The starting design was a 68-residue helical minibinder directed at a bacterial MBL fold hydrolase.

Target: MIKLKKFIFNNFQENTYIIFDETNECVIIDPGCNSKIEDDMILSYINSKNLKPVELLNTHCHLDHVFGNYLFQKEYSLIPKFHKLDLPLYVNQKNIADSYGIKFNIPNYKSLHIDENDKIYFGHNFLDILFTPGHSPGHLCFFNKKENILISGDLIFQLSVGRTDLPLGNFQDLMNSINKKIINLNDDMKIYPGHGNNSNIGFEKKNNPFIRDHIDI

Starting binder: MKKFIRNIRELLSEMPVKDPELAKLKQKVLKMAEVFEKNGPTEKELSKLIHEFQRFILQYQRLQEKEI

This is the structural model for those sequences.
Amino acid sequence: MIKLKKFIFNNFQENTYIIFDETNECVIIDPGCNSKIEDDMILSYINSKNLKPVELLNTHCHLDHVFGNYLFQKEYSLIPKFHKLDLPLYVNQKNIADSYGIKFNIPNYKSLHIDENDKIYFGHNFLDILFTPGHSPGHLCFFNKKENILISGDLIFQLSVGRTDLPLGNFQDLMNSINKKIINLNDDMKIYPGHGNNSNIGFEKKNNPFIRDHIDI
Amino acid sequence: MKKFIRNIRELLSEMPVKDPELAKLKQKVLKMAEVFEKNGPTEKELSKLIHEFQRFILQYQRLQEKEI
């Protein structure tokens, strides 16, 4: 049985996820911790639950989703896994942070690249991958069909969608990703987004301004 | 494109807001949606509408959680 812990970190109120099962092996997704207090909070949770981080994933490589990559490299020797098309964004995040005057703990920029053909294993379970470009060129979702879990990053939010006006964003790609890969998932599939409240596919198909009325086409 | 904008305006009209700062943001988004329904937005203008709409939704969600 898969369990999920959400933290809300940094000034962008980014949702950081820890996914684990009964073995205590866990996957860290989009760690947004970026202060001693936030770093201690997530490390304390991992230690108090006796969790064993085995994977570090990024749905995409915007600043707020990679702030904590250095921490998990340092503490657990994890190499982040994300889509190769987001590598240019990843290596540029120090420059972005400097332009905003934001502290960024520079990680080792080594990465391992994954795509839809890969599975992410932890304990007795795994996550599948969807390639969902638009918000960023290498944007990925991670999901488990059996347990109805979709870690959607910044593709889709409750009642909204990801912005595409940042460098390398594309609105047509975003809408294609949603229409081709997301709306056909089980209505009970739970959406764990990069920002804001959880949702589910059924609710978003009925109520999301960017999705409703589109299904009947 | 026009369906998205209309849907945003319709959704906002169904979301009552008592908080003064959130009400200001709601009116800003409604005004943008109203203008863009009539005049068709550029891609930059559409992206700004989406961003401001997302800001409203996130702030609305936070206030709803505090009511518990």

Binder helices 1 and 3 lay across a site made mostly of loops. The binder's F4, I8, L11, L46, I50 and F53 covered a hydrophobic surface formed by target L159, F171, P209 and F210. Alongside, binder N7 hydrogen-bonded to the backbone of target P209, and binder E10 formed a salt bridge with target R212.

All structures and binding outcomes here were computed predictions, not measurements. Each candidate was built on the best design so far, called the reference, and only edits that produced a new reference were carried forward.

## Candidate 1

Consider F4Y, which improved predicted binding and set a new reference. On helix 1, tyrosine kept the ring's contacts with target F171 and F210 and also reached M175, while binder S47 gained hydrogen bonds to target T164 and D165. The extra reach may have seated the binder better.

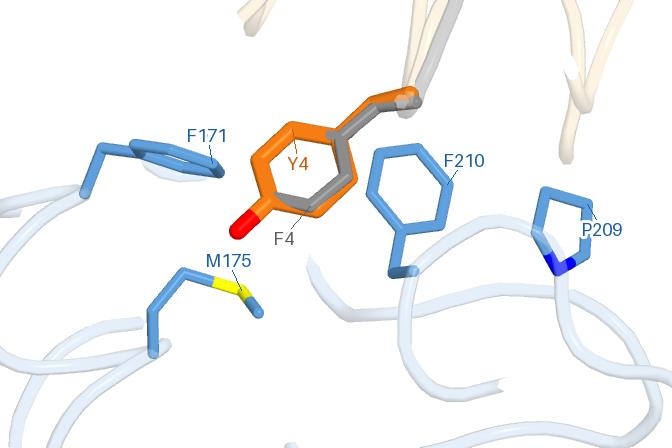
F4Y is shown beside target F171, M175 and F210, with the old side chain gray, the new one orange and target residues blue. Each close-up shows one of several predicted models, with close polar atoms joined by dashes; the text goes by what most predictions agree on, which may be fewer bonds.

## Candidate 2

According to the model, K3E, I8Y, E43D and R62H greatly decreased binding. The binder could no longer be placed reliably. Tyrosine may have been too bulky where I8 had met target P209 and F210, but no single edit could be blamed.

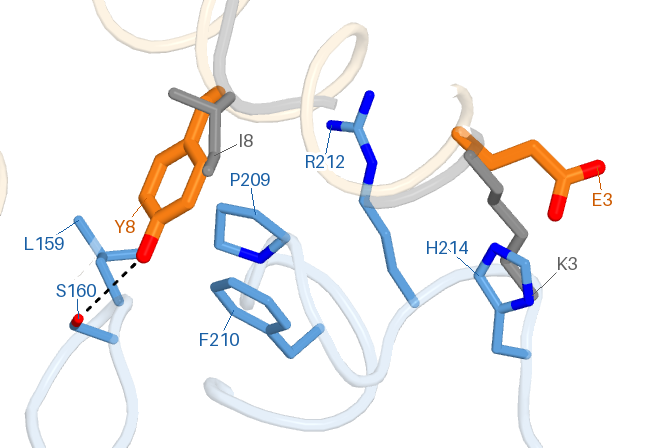
I8Y and K3E are shown near target P209, F210 and R212.

## Candidate 3

With Y4M, H51A and L58H, predicted binding went down. Methionine retained target F171 and F210 but lost M175, alanine gave up a hydrogen bond to target R163, and position 58 still only grazed the target. Binder S47 also lost its hydrogen bonds, leaving several possible causes.

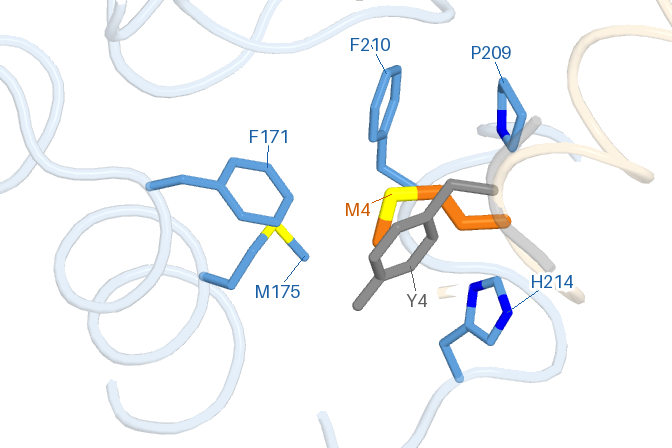
Y4M is shown with target F171, M175 and F210.

## Candidate 4

Carrying L11V, the binder was predicted to bind about as well as the reference. The shorter side chain kept target P209 but lost L159, and binder F53 lost touch with target F210. Apparently this helix 1 position did not need leucine's full reach.

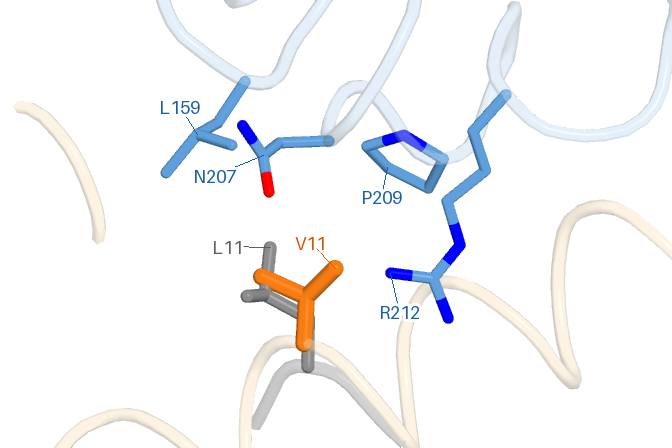
L11V is shown with target L159 and P209.

## Candidate 5

Consider N7Q, L11F, L46Q and L58M, which greatly worsened predicted binding. Q7 lost the hydrogen bonds to target P209 and R212, Q46 scarcely reached target F171, and binder E10's salt bridge disappeared. F11 kept leucine's partners, and M58 gained contact with target H195 and G196. Glutamine's extra carbon may have carried the amide at position 7 past its partners.

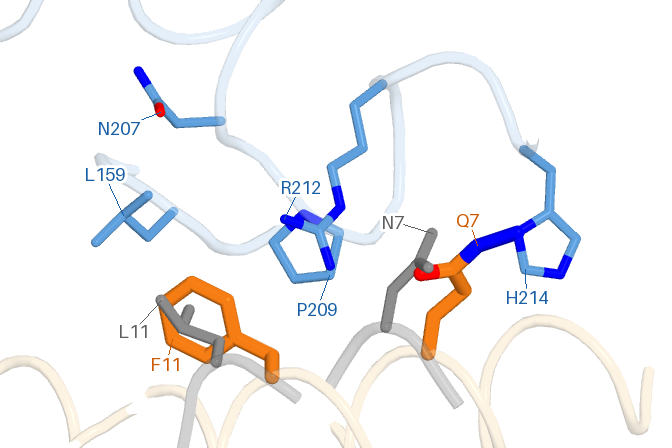
N7Q and L11F are shown with target L159, P209 and R212.

## Candidate 6

In the model, N7S, E43Q and R62K sharply decreased binding. Serine kept the backbone bond to target P209 but traded R212 for H214. Binder E10 lost its salt bridge and lay near the like-charged target D213, a plausible penalty. Q43 stayed peripheral, and K62's hydrogen bond to target Q13 did not compensate.

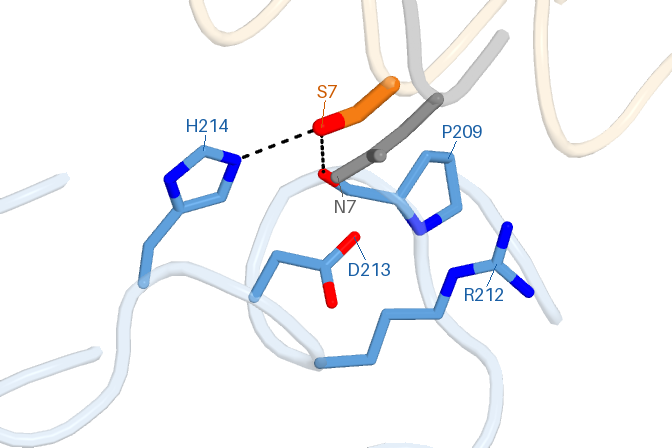
N7S is shown with target P209, R212, D213 and H214.

## Candidate 7

With L11F alone, predicted binding fell. Phenylalanine touched target L159 and P209 just as leucine had, so the contacts did not explain the drop. Since valine was tolerated, the position may have had little room for a rigid ring.

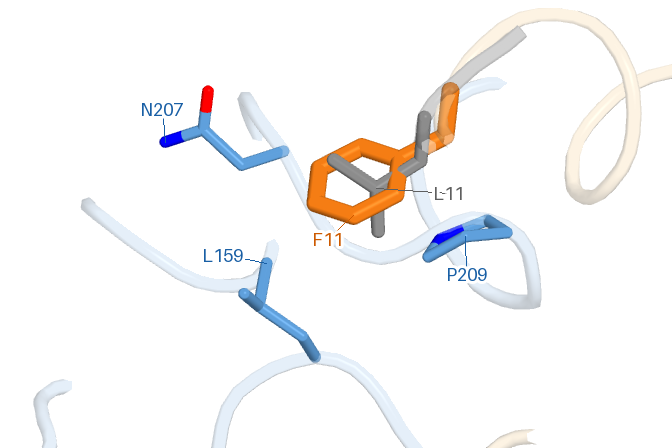
L11F is shown with target L159, N207 and P209.

## Candidate 8

Carrying F53M, the binder formed a modelled interaction that roughly matched the reference's. On helix 3, methionine kept target S160 and F210 but lost P209, while contacts appeared elsewhere with target I215 and F171. A flexible hydrophobic chain seemed an adequate substitute for the ring.

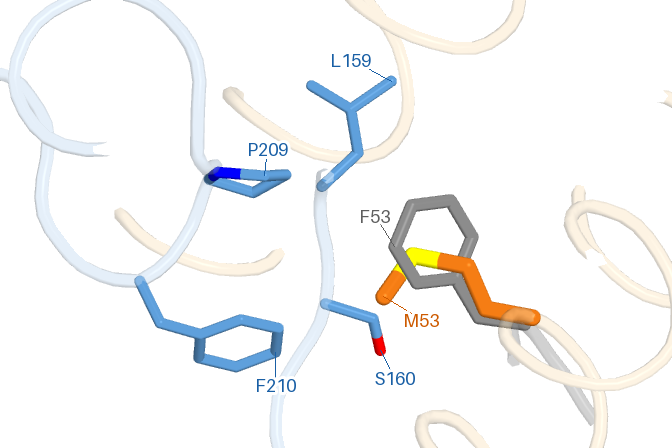
F53M is shown with target S160, P209 and F210.

## Candidate 9

Consider I8V, I50V and H51A, which improved predicted binding and entered the reference together. V8 kept target P209 and F210, while V50 kept target F171 and F210 but lost V161. A51 touched target R163 without histidine's hydrogen bond, and binder S47 lost the bonds it had gained earlier. These losses did not explain the gain, though smaller side chains may have let the helices settle more comfortably.

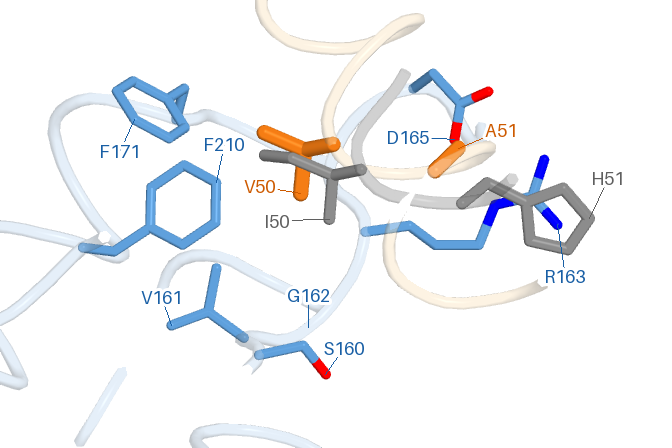
I50V and H51A are shown with target V161, R163, F171 and F210.

## Candidate 10

According to the model, E10W greatly decreased binding. No dependable pose emerged. Tryptophan removed the negative charge that had paired with target R212, suggesting that the salt bridge anchored helix 1, although the added bulk may also have hurt.

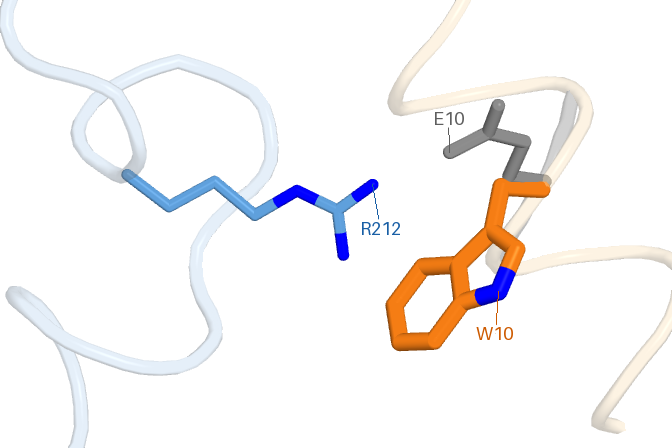
E10W is laid onto the reference pose beside target R212.

## Candidate 11

With S47H, L58S and E65T, predicted binding dropped steeply. H47 kept a hydrogen bond to target T164 and reached F171, but S58 lost target H195 and T65 made no lasting contact. Crowding at position 47 or lost hydrophobic contact at 58 could have been responsible.

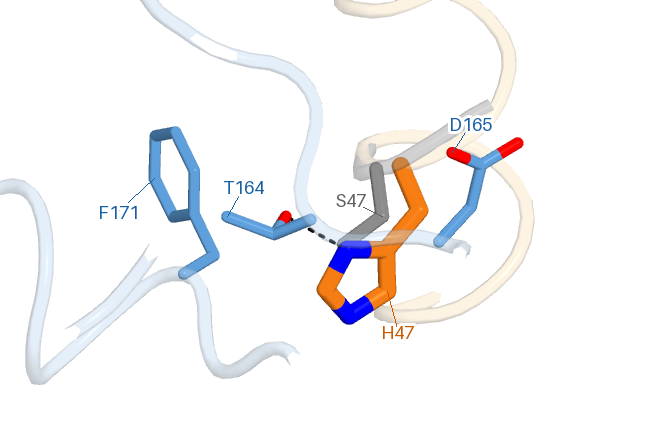
S47H is shown with target T164, D165 and F171.

## Candidate 12

Carrying L46F, the binder roughly equalled the reference in predicted strength. Both side chains rested against target F171, so an aromatic partner apparently offered little by itself. New contacts from binder Q54 and I57 to target S160 and L159 brought no clear benefit.

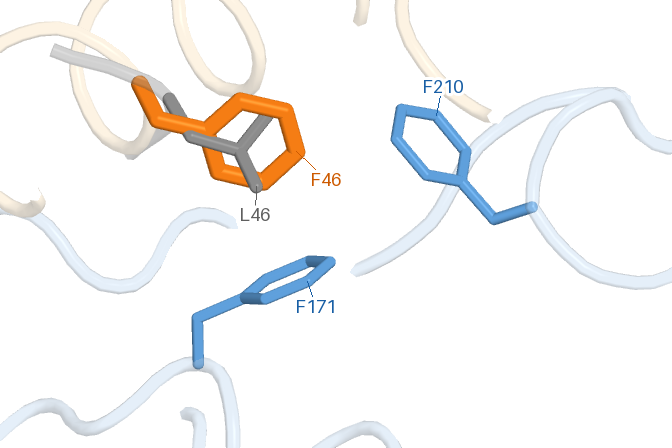
L46F is shown with target F171 and F210.

## Candidate 13

Consider N7M, L46Y and F53Y, which made predicted binding far worse. Methionine still touched target P209 and R212 but could not reproduce asparagine's hydrogen bonds. Y46 kept target F171, and Y53 bonded to the backbone of target L159, which binder L11 no longer touched. Position 7 was again a suspect, though it had never been edited alone.

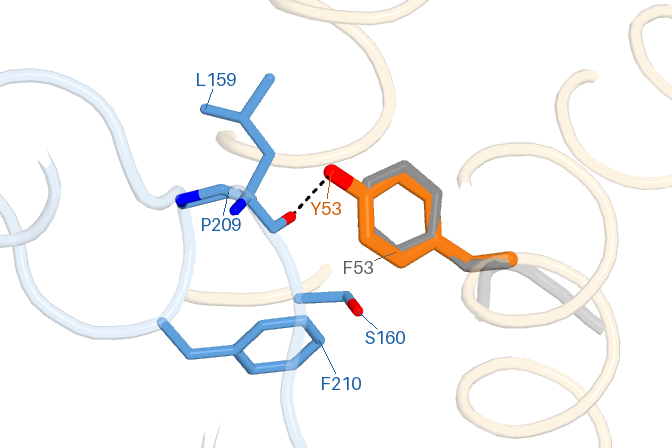
F53Y is shown with target L159, S160, P209 and F210.

## Candidate 14

In the model, K3Y sharply reduced binding. Lysine had lain against target D213, and with tyrosine the binder's placement became uncertain. A flexible, positive side chain probably suited this acidic neighbour better than a bulky ring.

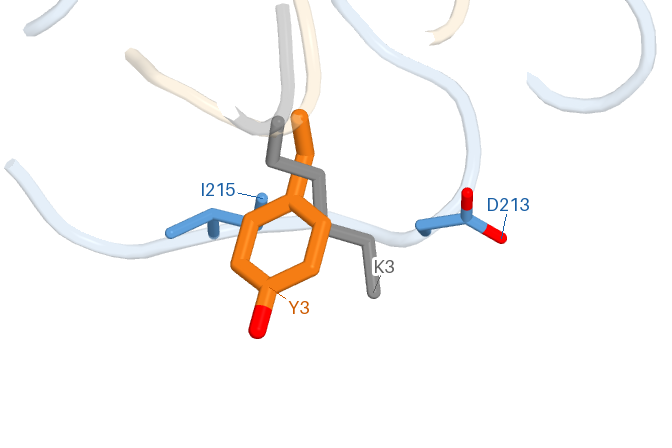
K3Y is laid onto the reference pose near target D213 and I215.

## Candidate 15

With K3R, L46F, S47V and Q54R, predicted binding went up, and all four joined the reference. R3 kept a positive charge beside target D213, and F46 stayed on target F171. V47 retained target D165 but gave up the hydrogen bond to T164. R54 still met target F157, despite the like charge of target R163 nearby. Binder I57 gained target L159, while binder V50 lost target F171. L46F alone had been neutral, so the gain presumably involved the other edits.

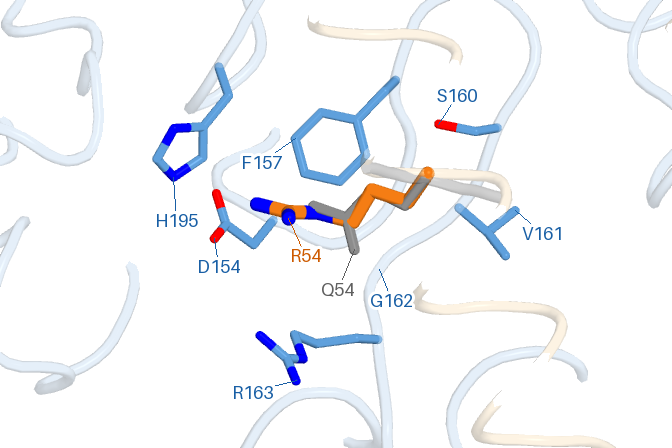
Q54R is shown with target D154, F157 and R163.

## Candidate 16

Carrying R3Q, V8S, F46V and V47L, the binder formed a far weaker predicted interaction than the reference. Q3 only brushed target D213, and S8 nearly lost target P209 and F210. V46 kept target F171, and L47 spread onto it too. Losing charge at position 3 and hydrophobicity at 8 were plausible causes.

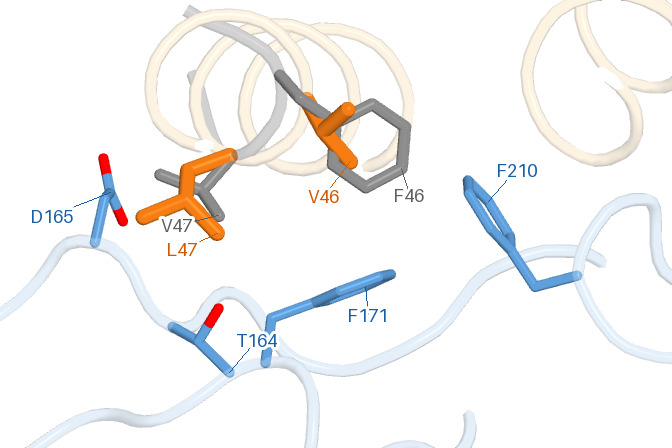
V47L and F46V are shown with target T164, D165 and F171.

## Candidate 17

Consider L22A, F53Y and E65N, which left predicted binding about the same. Position 22, on helix 2, stayed off the interface. Y53 hydrogen-bonded to the backbone of target L159, and N65 to target N197, but binder R3 moved from target D213 to H214 and binder I57 lost target L159. Gains and losses may have cancelled, and F53Y looked an unlikely sole cause of candidate 13's decline.

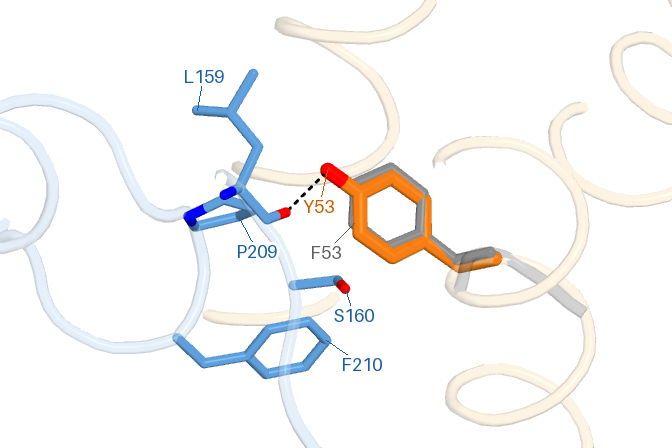
F53Y is shown among target L159, S160, P209 and F210.

## Candidate 18

According to the model, Y4F, F46L, F53R and L58Y greatly decreased binding. No trustworthy pose remained. The first two edits restored starting residues, so suspicion fell on the charge at position 53, facing hydrophobic target P209 and F210, or on the larger ring at 58 beside target H195.

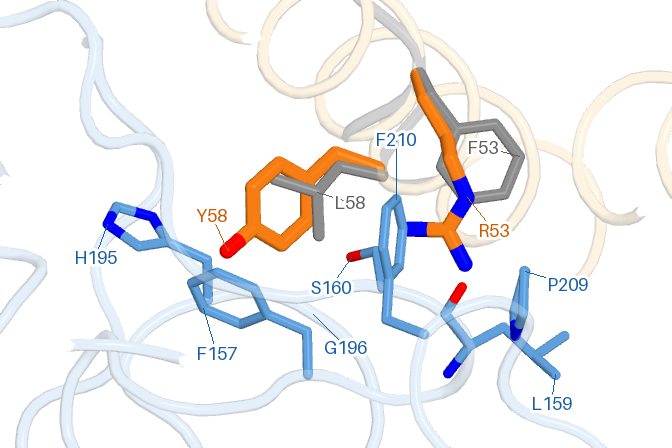
F53R and L58Y are laid onto the reference pose near target H195, P209 and F210.

## What the predictions favored

The best design was candidate 15, predicted to bind far better than the start. It carried K3R, F4Y, I8V, L46F, S47V, I50V, H51A and Q54R.

Final binder: MKRYIRNVRELLSEMPVKDPELAKLKQKVLKMAEVFEKNGPTEKEFVKLVAEFRRFILQYQRLQEKEI

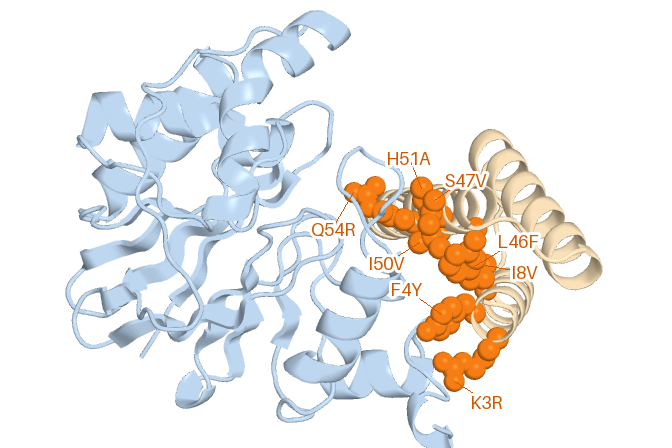
The final complex is shown with the target pale blue, the binder pale orange and side chains that differ from the start as orange spheres.

The predictions favored hydrophobic cover over target L159, F171, P209 and F210. On the binder, that meant tyrosine at position 4, leucine or valine at 11, leucine or phenylalanine at 46, and a large uncharged residue at 53. Small side chains at 8, 50 and 51 were favored as a group, as were R3, F46, V47 and R54.

Around target R212 and D213, the predictions favored a positive residue at binder position 3, asparagine at 7 and glutamate at 10. At the far end of helix 3, the best design kept L58 against target H195, with Q61 and R62 supplying hydrogen bonds.

The clearest things to avoid were aromatic rings at binder positions 3, 10 and 11, each unfavorable as a single edit. Replacing N7 or L58, making position 8 polar and placing a charge at 53 also appeared only in designs with weaker predicted binding, though always alongside other edits.